# Binder contacts on a Morganellaceae immunity protein

A binder for this site on the Immunity protein 30 domain-containing protein from Morganellaceae has to cover nonpolar side chains while accommodating the amides and charged groups beside them. Burying the former is generally favorable, but the latter need new partners for the water they lose.

The target sequence is: MNLIEDLEKSSSMDSPESIRIFSNTLQKMAESKDKKYLPIILNYLDDESEYTDMMKEIMGMAESFEAIDYVSTIIGFNEVLQKKALDWLDIIHYRITNSEKHIDIYKNILTNSPNKEEVKEYLYRFLDNNPEKQKAISFILSC

The starting minibinder, 64 residues long, is: MSLFEKFEKAIENAPPEVREKFEKLMEKYKKLFGEETAEGIFLALLINPKGNELVREIIKELKK

Backbone model:
Amino acid sequence: MNLIEDLEKSSSMDSPESIRIFSNTLQKMAESKDKKYLPIILNYLDDESEYTDMMKEIMGMAESFEAIDYVSTIIGFNEVLQKKALDWLDIIHYRITNSEKHIDIYKNILTNSPNKEEVKEYLYRFLDNNPEKQKAISFILSC
Amino acid sequence: MSLFEKFEKAIENAPPEVREKFEKLMEKYKKLFGEETAEGIFLALLINPKGNELVREIIKELKK
């Protein structure tokens, strides 16, 4: 059985059944805890999607992975998510910055990341829109 | 044959400029995530390329 093939076949979400299969397939991917599925799950975040409840479920599924895997994927996938899911990416960062554990992990991963400068530019924009997160973002950016 | 294996075969037969774009993208994701996760990311982009113009270009060239 191939969860990726099942996901691809149902991803059009053009019927109640395909929506259900799509959601169930994503849930199976998350329940496996195989980190290769994490970017697959996150790649379906989409600011243009009318399926807001599905988008919230996708965020919850991604958050169910180990924190280091989750944060590293958000950092590494930043460019892709900025282009199609910026609103959801902002919500993700708001939730991350509510957790000292995730803030510590974020700083440690970002320090050594090859896309560090791109992510820093995003974080400054995030802070402009969320000034109450100044302490968290200043800590992440303190190298 | 898996979707990733089908794609890899198509890349092997692709024009050199398409192979170079693919290889650069794979190296980027390998540096960011490690090899196993990079394969998962590329599969993700193949099945849902929205928002990634480079991947859309690669897919378009491979279908020629």

Every structure and outcome here comes from computational prediction, and binding has not been measured. Each design is made from the best design so far and compared with it.

## Helix 3 and the adjoining face of helix 2

The first design combines p.Gly40Ser and p.Ile47Val in binder helix 3. Gly40 only grazes target Lys36, Pro39 and Ile40, while Ile47 rests against target Glu8 and Tyr44. The design ranks about the same and is not kept. Val47 preserves both contacts and Ser40 reaches target Lys36, but binder Thr37 leaves target Pro39, so small gains and losses may cancel.

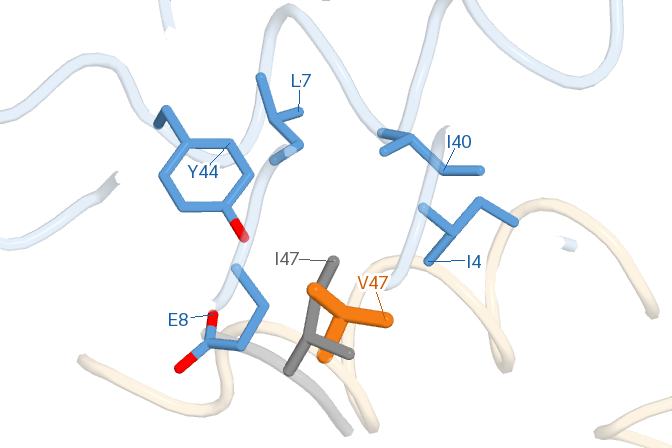
The replacement p.Ile47Val near target Glu8 and Tyr44, with the old side chain gray, the new one orange and target residues blue. In every panel, a dashed line is a polar contact in that particular model; a bond that most other predictions lack is treated as absent in the text.

Next, p.Leu32Glu alters a helix 2 leucine lying against target Gly76, Pro114 and Asn115, and p.Ile47Tyr alters the contact with target Glu8 and Tyr44. This pair ranks worse, and the binder cannot be placed reliably. Burying a carboxylate where leucine sat is a plausible cost, though the bulky tyrosine may contribute.

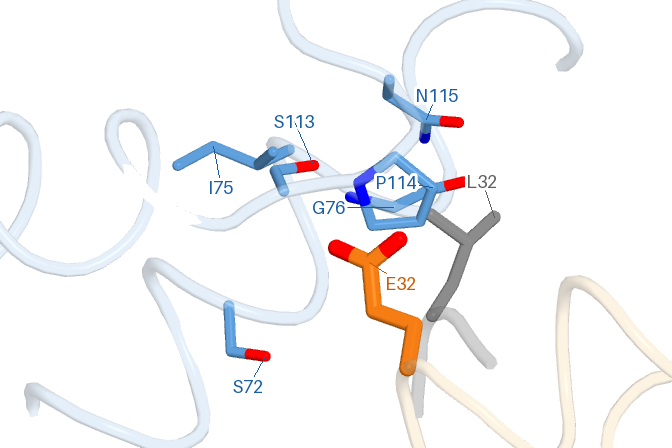
The replacement p.Leu32Glu beside target Gly76, Pro114 and Asn115.

The replacements p.Phe33Thr, p.Leu43Val and p.Ile47Arg come together. Binder Phe33 covers target Thr73 and Gly76, Leu43 brushes target Ile4, and Ile47 meets target Glu8 and Tyr44. The result ranks worse, with no dependable binding geometry. Either losing the aromatic ring or adding a long, charged side chain could disrupt packing.

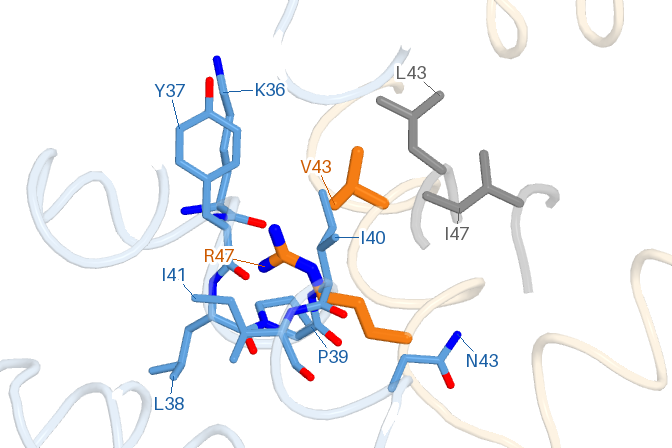
The replacements p.Ile47Arg and p.Leu43Val, overlaid on the earlier pose near target Pro39, Ile40 and Asn43.

Another design exchanges the same ring through p.Phe33Arg and adds p.Ala44Thr. Binder Ala44 nestles against target Ile40 and Asn43, and its backbone hydrogen-bonds to the latter. The design ranks worse and its placement is uncertain. Arginine probably suits the ring's site poorly, and threonine may need more room than alanine's site offers.

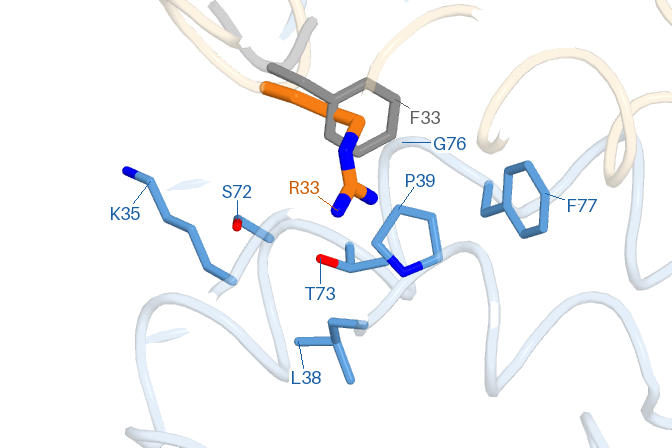
The replacement p.Phe33Arg, overlaid on the earlier pose near target Thr73, Gly76 and Phe77.

Still on the starting sequence, p.Gly40Phe adds a ring where glycine scarcely reaches the target, and p.Ile47Leu reshapes the side chain against target Glu8 and Tyr44. This design ranks better, and both replacements are carried forward. Phe40 lies against target Lys36 and Tyr37, and Leu47 against target Ile4 and Glu8. Binder Phe33 gains target Phe77, Ala44 takes over from Thr37 at target Pro39, and binder Glu36 no longer sits close to the like charge of target Asp34. Broader nonpolar contact probably helps, though the two replacements cannot be separated.

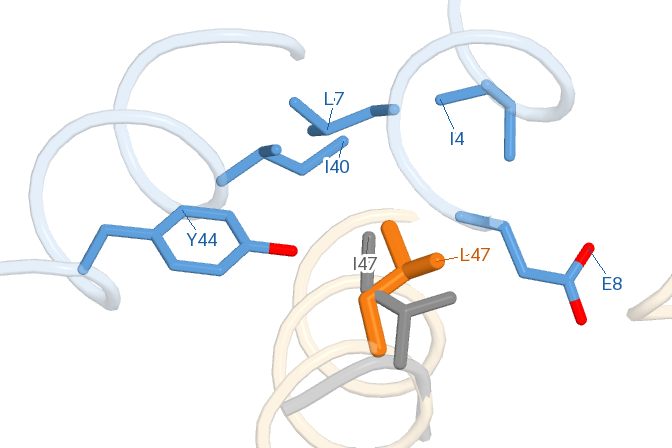
The replacement p.Ile47Leu among target Ile4, Glu8, Ile40 and Tyr44.

## The central patch and its flanks

The next design carries p.Pro16Glu, p.Ile41Ala and p.Gly51Glu. Binder Pro16 has no stable target contact, Ile41 touches target Pro39 and Phe77, and the loop residue Gly51 skims target Lys83 and Lys84. It ranks far better and becomes the best design so far. Ala41 keeps both neighbors, while Glu51 forms a salt bridge with target Lys84. Binder Tyr29 now reaches target Phe77, and Thr37 meets target Lys36. The smaller alanine may let the helices settle closer while the glutamate complements the lysines, but neither effect is isolated.

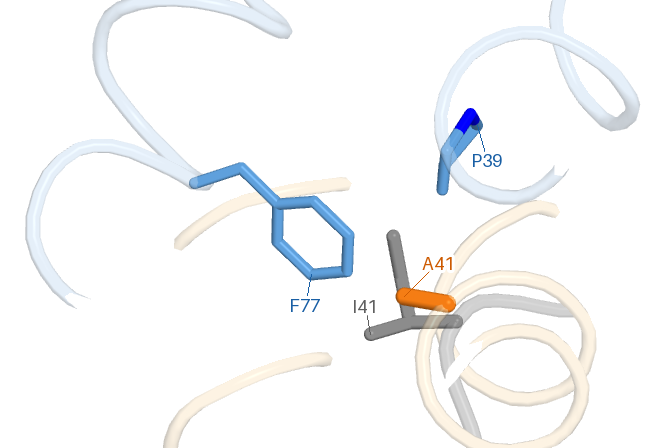
The replacement p.Ile41Ala beside target Pro39 and Phe77.

On this background, p.Leu32Lys, p.Phe40Ala and p.Leu43Ile alter the leucine by target Gly76 and Pro114, the ring on target Lys36 and Tyr37, and the leucine now resting on target Ile4. The combination ranks far worse and yields no trustworthy arrangement of the two chains. Likely causes are the charge at binder position 32 and the loss of the ring's surface.

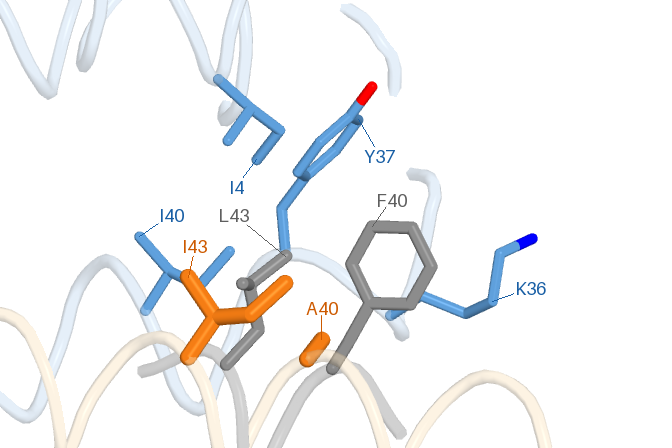
The replacements p.Phe40Ala and p.Leu43Ile, overlaid on the earlier pose near target Ile4, Lys36 and Tyr37.

In helix 2, p.Leu32Met and p.Phe33Ile change the pair covering target Gly76 and its surroundings. They come with p.Lys50Ala, at a loop lysine that here touches target Asn43 and Lys84 and hydrogen-bonds to the backbone of target Asn43 and Leu45. The design ranks far worse. Met32 retains the leucine's partners, but Ile33 reaches only target Ser72, abandoning Thr73, Gly76 and Phe77, and Ala50 keeps only target Lys84. These losses seem to outweigh new contacts from binder Lys28 to target Pro114 and Asn115.

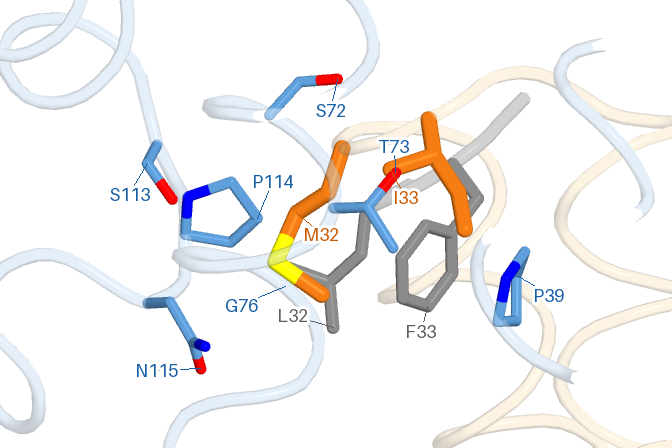
The replacements p.Leu32Met and p.Phe33Ile near target Ser72, Thr73, Gly76 and Pro114.

The same lysine changes in p.Lys50Glu, paired with p.Ala44Lys at the alanine now enclosed by target Pro39, Ile40 and Phe77. This ranks far worse, leaving the binder's position unresolved. A lysine is probably too long and too polar for the alanine's niche, while a glutamate side chain cannot donate the hydrogen bonds that binder Lys50 supplied.

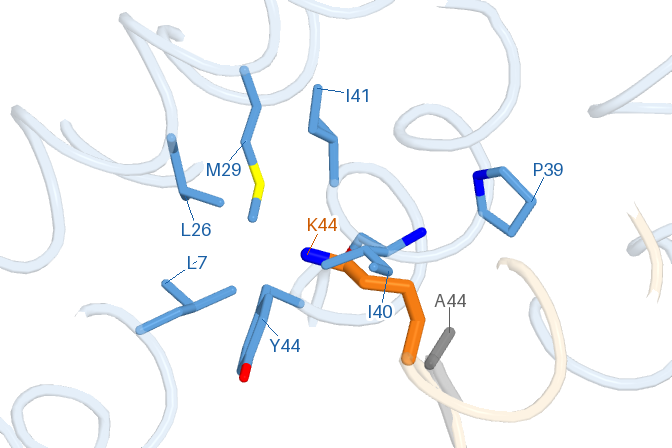
The replacement p.Ala44Lys, overlaid on the earlier pose near target Pro39, Ile40 and Tyr44.

With p.Ala38Ser and p.Phe40Lys, helix 3 changes at an alanine lacking a consistent target partner and at the ring on target Lys36 and Tyr37. The design ranks far worse, and no reliable complex emerges. Trading aromatic packing for a positive charge beside target Lys36 is a likely penalty, although serine could also weaken the helix.

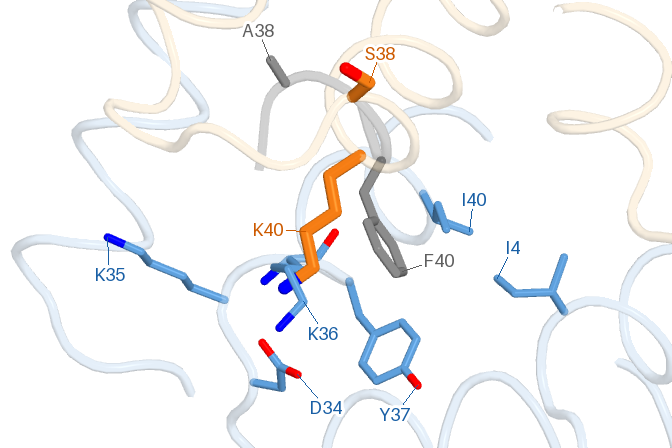
The replacements p.Phe40Lys and p.Ala38Ser, overlaid on the earlier pose near target Lys35, Lys36 and Tyr37.

## The supporting helices and the surface around target Phe77

The replacements p.Glu8Lys and p.Leu54Ala fall in binder helices 1 and 4, where neither original residue holds a steady contact with the target. The design ranks better, so both are kept. The new residues also lack steady contacts, and binder Thr37 loses its packing against target Lys36. The contacts do not explain this gain.

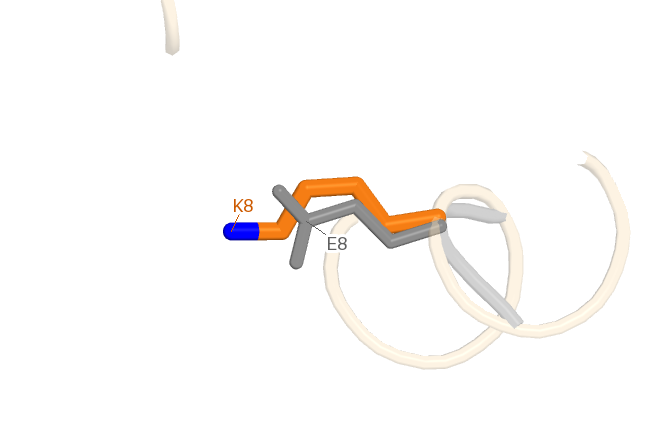
The binder replacement p.Glu8Lys, with no target residue close enough to be drawn.

Next, p.Phe33Tyr adds a hydroxyl to the ring on target Thr73, Gly76 and Phe77, and p.Ala44Val enlarges the alanine against target Pro39, Ile40, Asn43 and Phe77. Modest as these additions are, the design ranks far worse and has no well-defined placement. One or both sites may be too tight for extra atoms, a reading consistent with the designs carrying threonine or lysine at binder position 44.

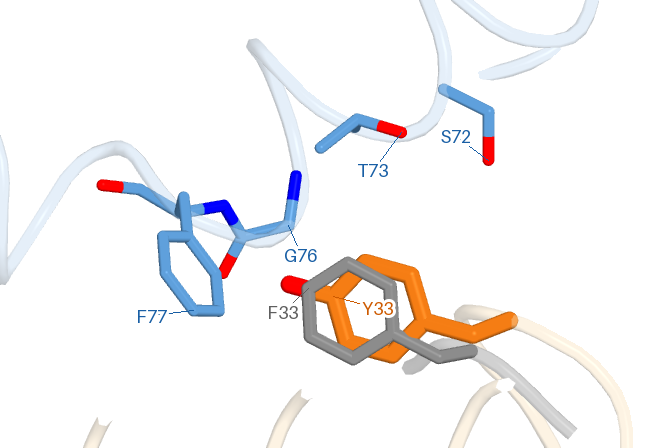
The replacement p.Phe33Tyr beside target Thr73, Gly76 and Phe77.

## The loop after helix 3 and the helical contacts

One design joins p.Leu45Phe, at a leucine touching target Phe77 and Val80, with p.Glu51Gln. In the best design so far, binder Glu51 lies along target Lys83 and Lys84 but also near the like charge of target Glu48. The pair ranks worse. Phe45 adds target Asn43, and Gln51 hydrogen-bonds to the backbone of target Asn43 and Leu45. However, binder Tyr29 and Ala41 lose target Phe77, and Leu32 loses target Pro114. The larger ring may displace its neighbors, and a neutral amide may suit the lysines less well.

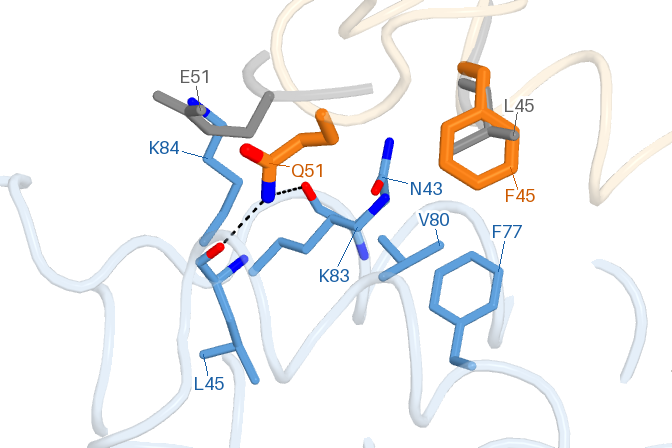
The replacements p.Glu51Gln and p.Leu45Phe near target Asn43, Phe77, Val80 and Lys84.

In another, p.Phe40Val removes the ring from target Lys36 and Tyr37, alongside p.Asn48Thr. Binder Asn48 leans on target Tyr44 and hydrogen-bonds with target Asn43, both through its own backbone and to the target's. The design ranks far worse. Val40 touches target Lys36 and Ile40 but misses Tyr37. Thr48 still meets target Tyr44 and hydrogen-bonds to Asn43, yet the backbone bonding is gone, and binder Ala44 loses target Phe77. The shorter, branched side chains may seat helix 3 less well.

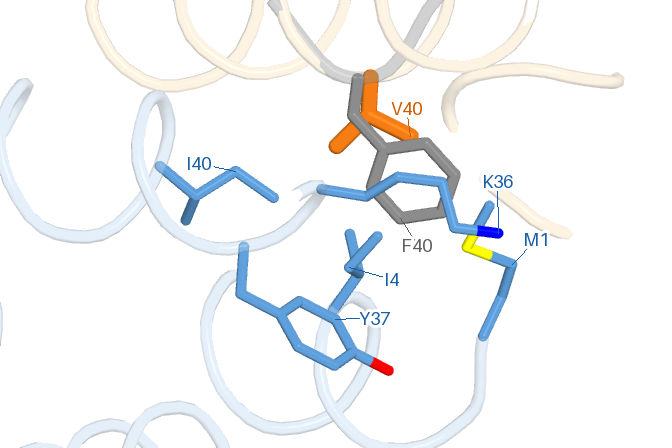
The replacement p.Phe40Val beside target Lys36, Tyr37 and Ile40.

The replacement p.Asn48Gln lengthens that same amide, while p.Leu47Tyr changes a leucine now touching target Ile4, Glu8 and Ile40. Together they rank far worse. Tyr47 loses target Ile40, and Gln48 hydrogen-bonds to target Lys84 in place of Asn43. Binder Lys50 also loses the salt bridge it makes to target Asp46 in the best design so far. The loop appears to depend on asparagine's particular reach, though tyrosine may share the cost.

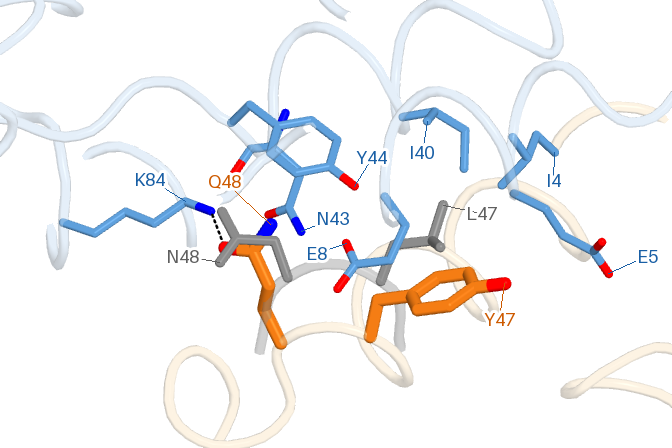
The replacements p.Leu47Tyr and p.Asn48Gln near target Ile4, Glu8, Asn43 and Lys84.

A further design combines p.Glu36Trp, at a glutamate now salt-bridged to target Lys36, with p.Asn48Leu, at the partner of target Asn43 and Tyr44. It ranks far worse, with no credible docking arrangement. Tryptophan cannot supply the negative charge, nor leucine the side-chain hydrogen bond, so lost polar pairing is a reasonable explanation.

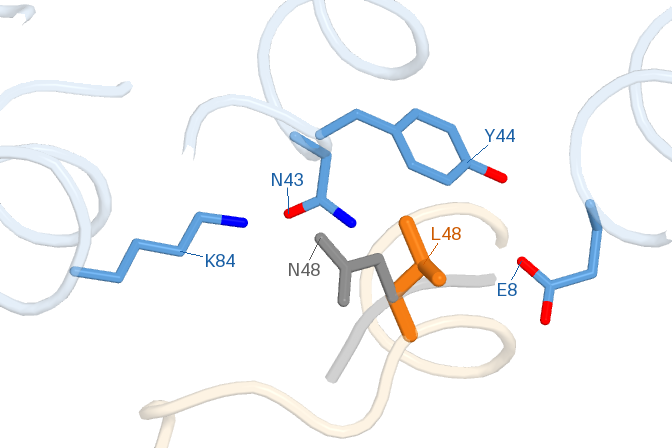
The replacement p.Asn48Leu beside target Asn43 and Tyr44.

The pair p.Leu32Phe and p.Glu51Gly enlarges the residue on target Gly76, Pro114 and Asn115 and removes the side chain along target Lys83 and Lys84. This design ranks worse. Phe32 spreads onto target Ser72, Ile75 and Ser113 but leaves Asn115, Gly51 only brushes target Lys83, and binder Ala44 loses its packing against target Asn43. The ring may fit less well than leucine, or its wider contact may fail to offset the missing glutamate.

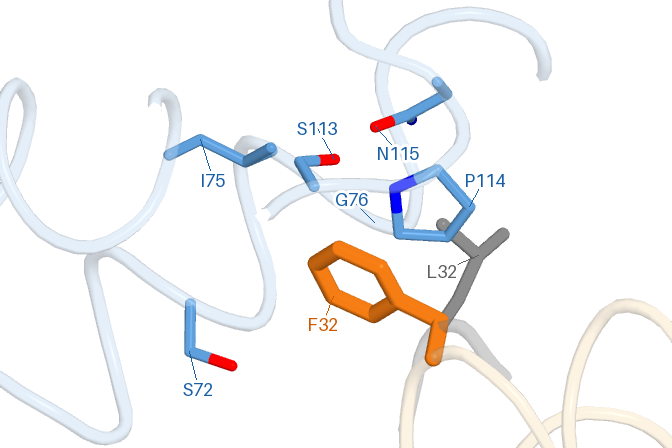
The replacement p.Leu32Phe among target Ser72, Ile75, Gly76, Ser113 and Pro114.

## The interface as a whole

The best design overall carries p.Glu8Lys, p.Pro16Glu, p.Gly40Phe, p.Ile41Ala, p.Ile47Leu, p.Gly51Glu and p.Leu54Ala. It ranks far better than the starting design, and its interface is predicted with confidence.

Its sequence is: MSLFEKFKKAIENAPEEVREKFEKLMEKYKKLFGEETAEFAFLALLLNPKENEAVREIIKELKK

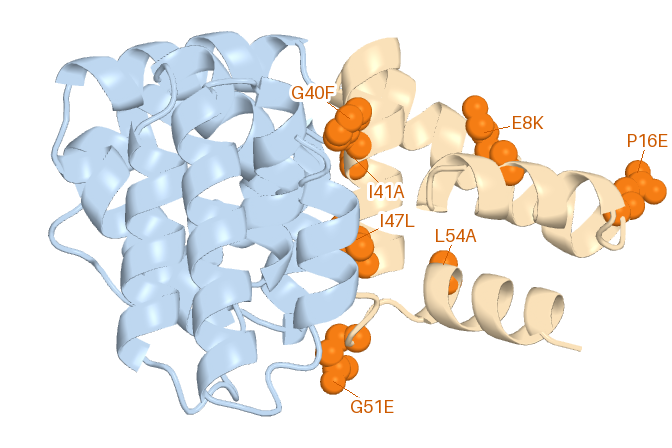
The whole final complex, with the target pale blue, the binder pale orange and side chains that differ from the start shown as orange spheres.

Because every design changes several residues, preferences at single positions remain inferences. At the center, the predictions favor small side chains, with alanine at binder positions 41 and 44 against target Pro39 and Phe77. Around them they favor larger nonpolar groups on the binder: Phe33 over target Thr73, Gly76 and Phe77, Phe40 on target Lys36 and Tyr37, Leu32 by target Pro114, Leu45 on target Val80, and Leu47 against target Ile4 and Ile40.

At the polar edges, the predictions favor binder Asn48 for hydrogen bonding with target Asn43, together with complementary charges: Glu36 by target Lys36, Lys50 by target Asp46 and Glu48, and Glu51 by target Lys83 and Lys84. On the binder, they disfavor charge at position 32, any tested substitute for Phe33 or Asn48, loss of the ring at 40, growth at 44, and tyrosine or arginine at 47.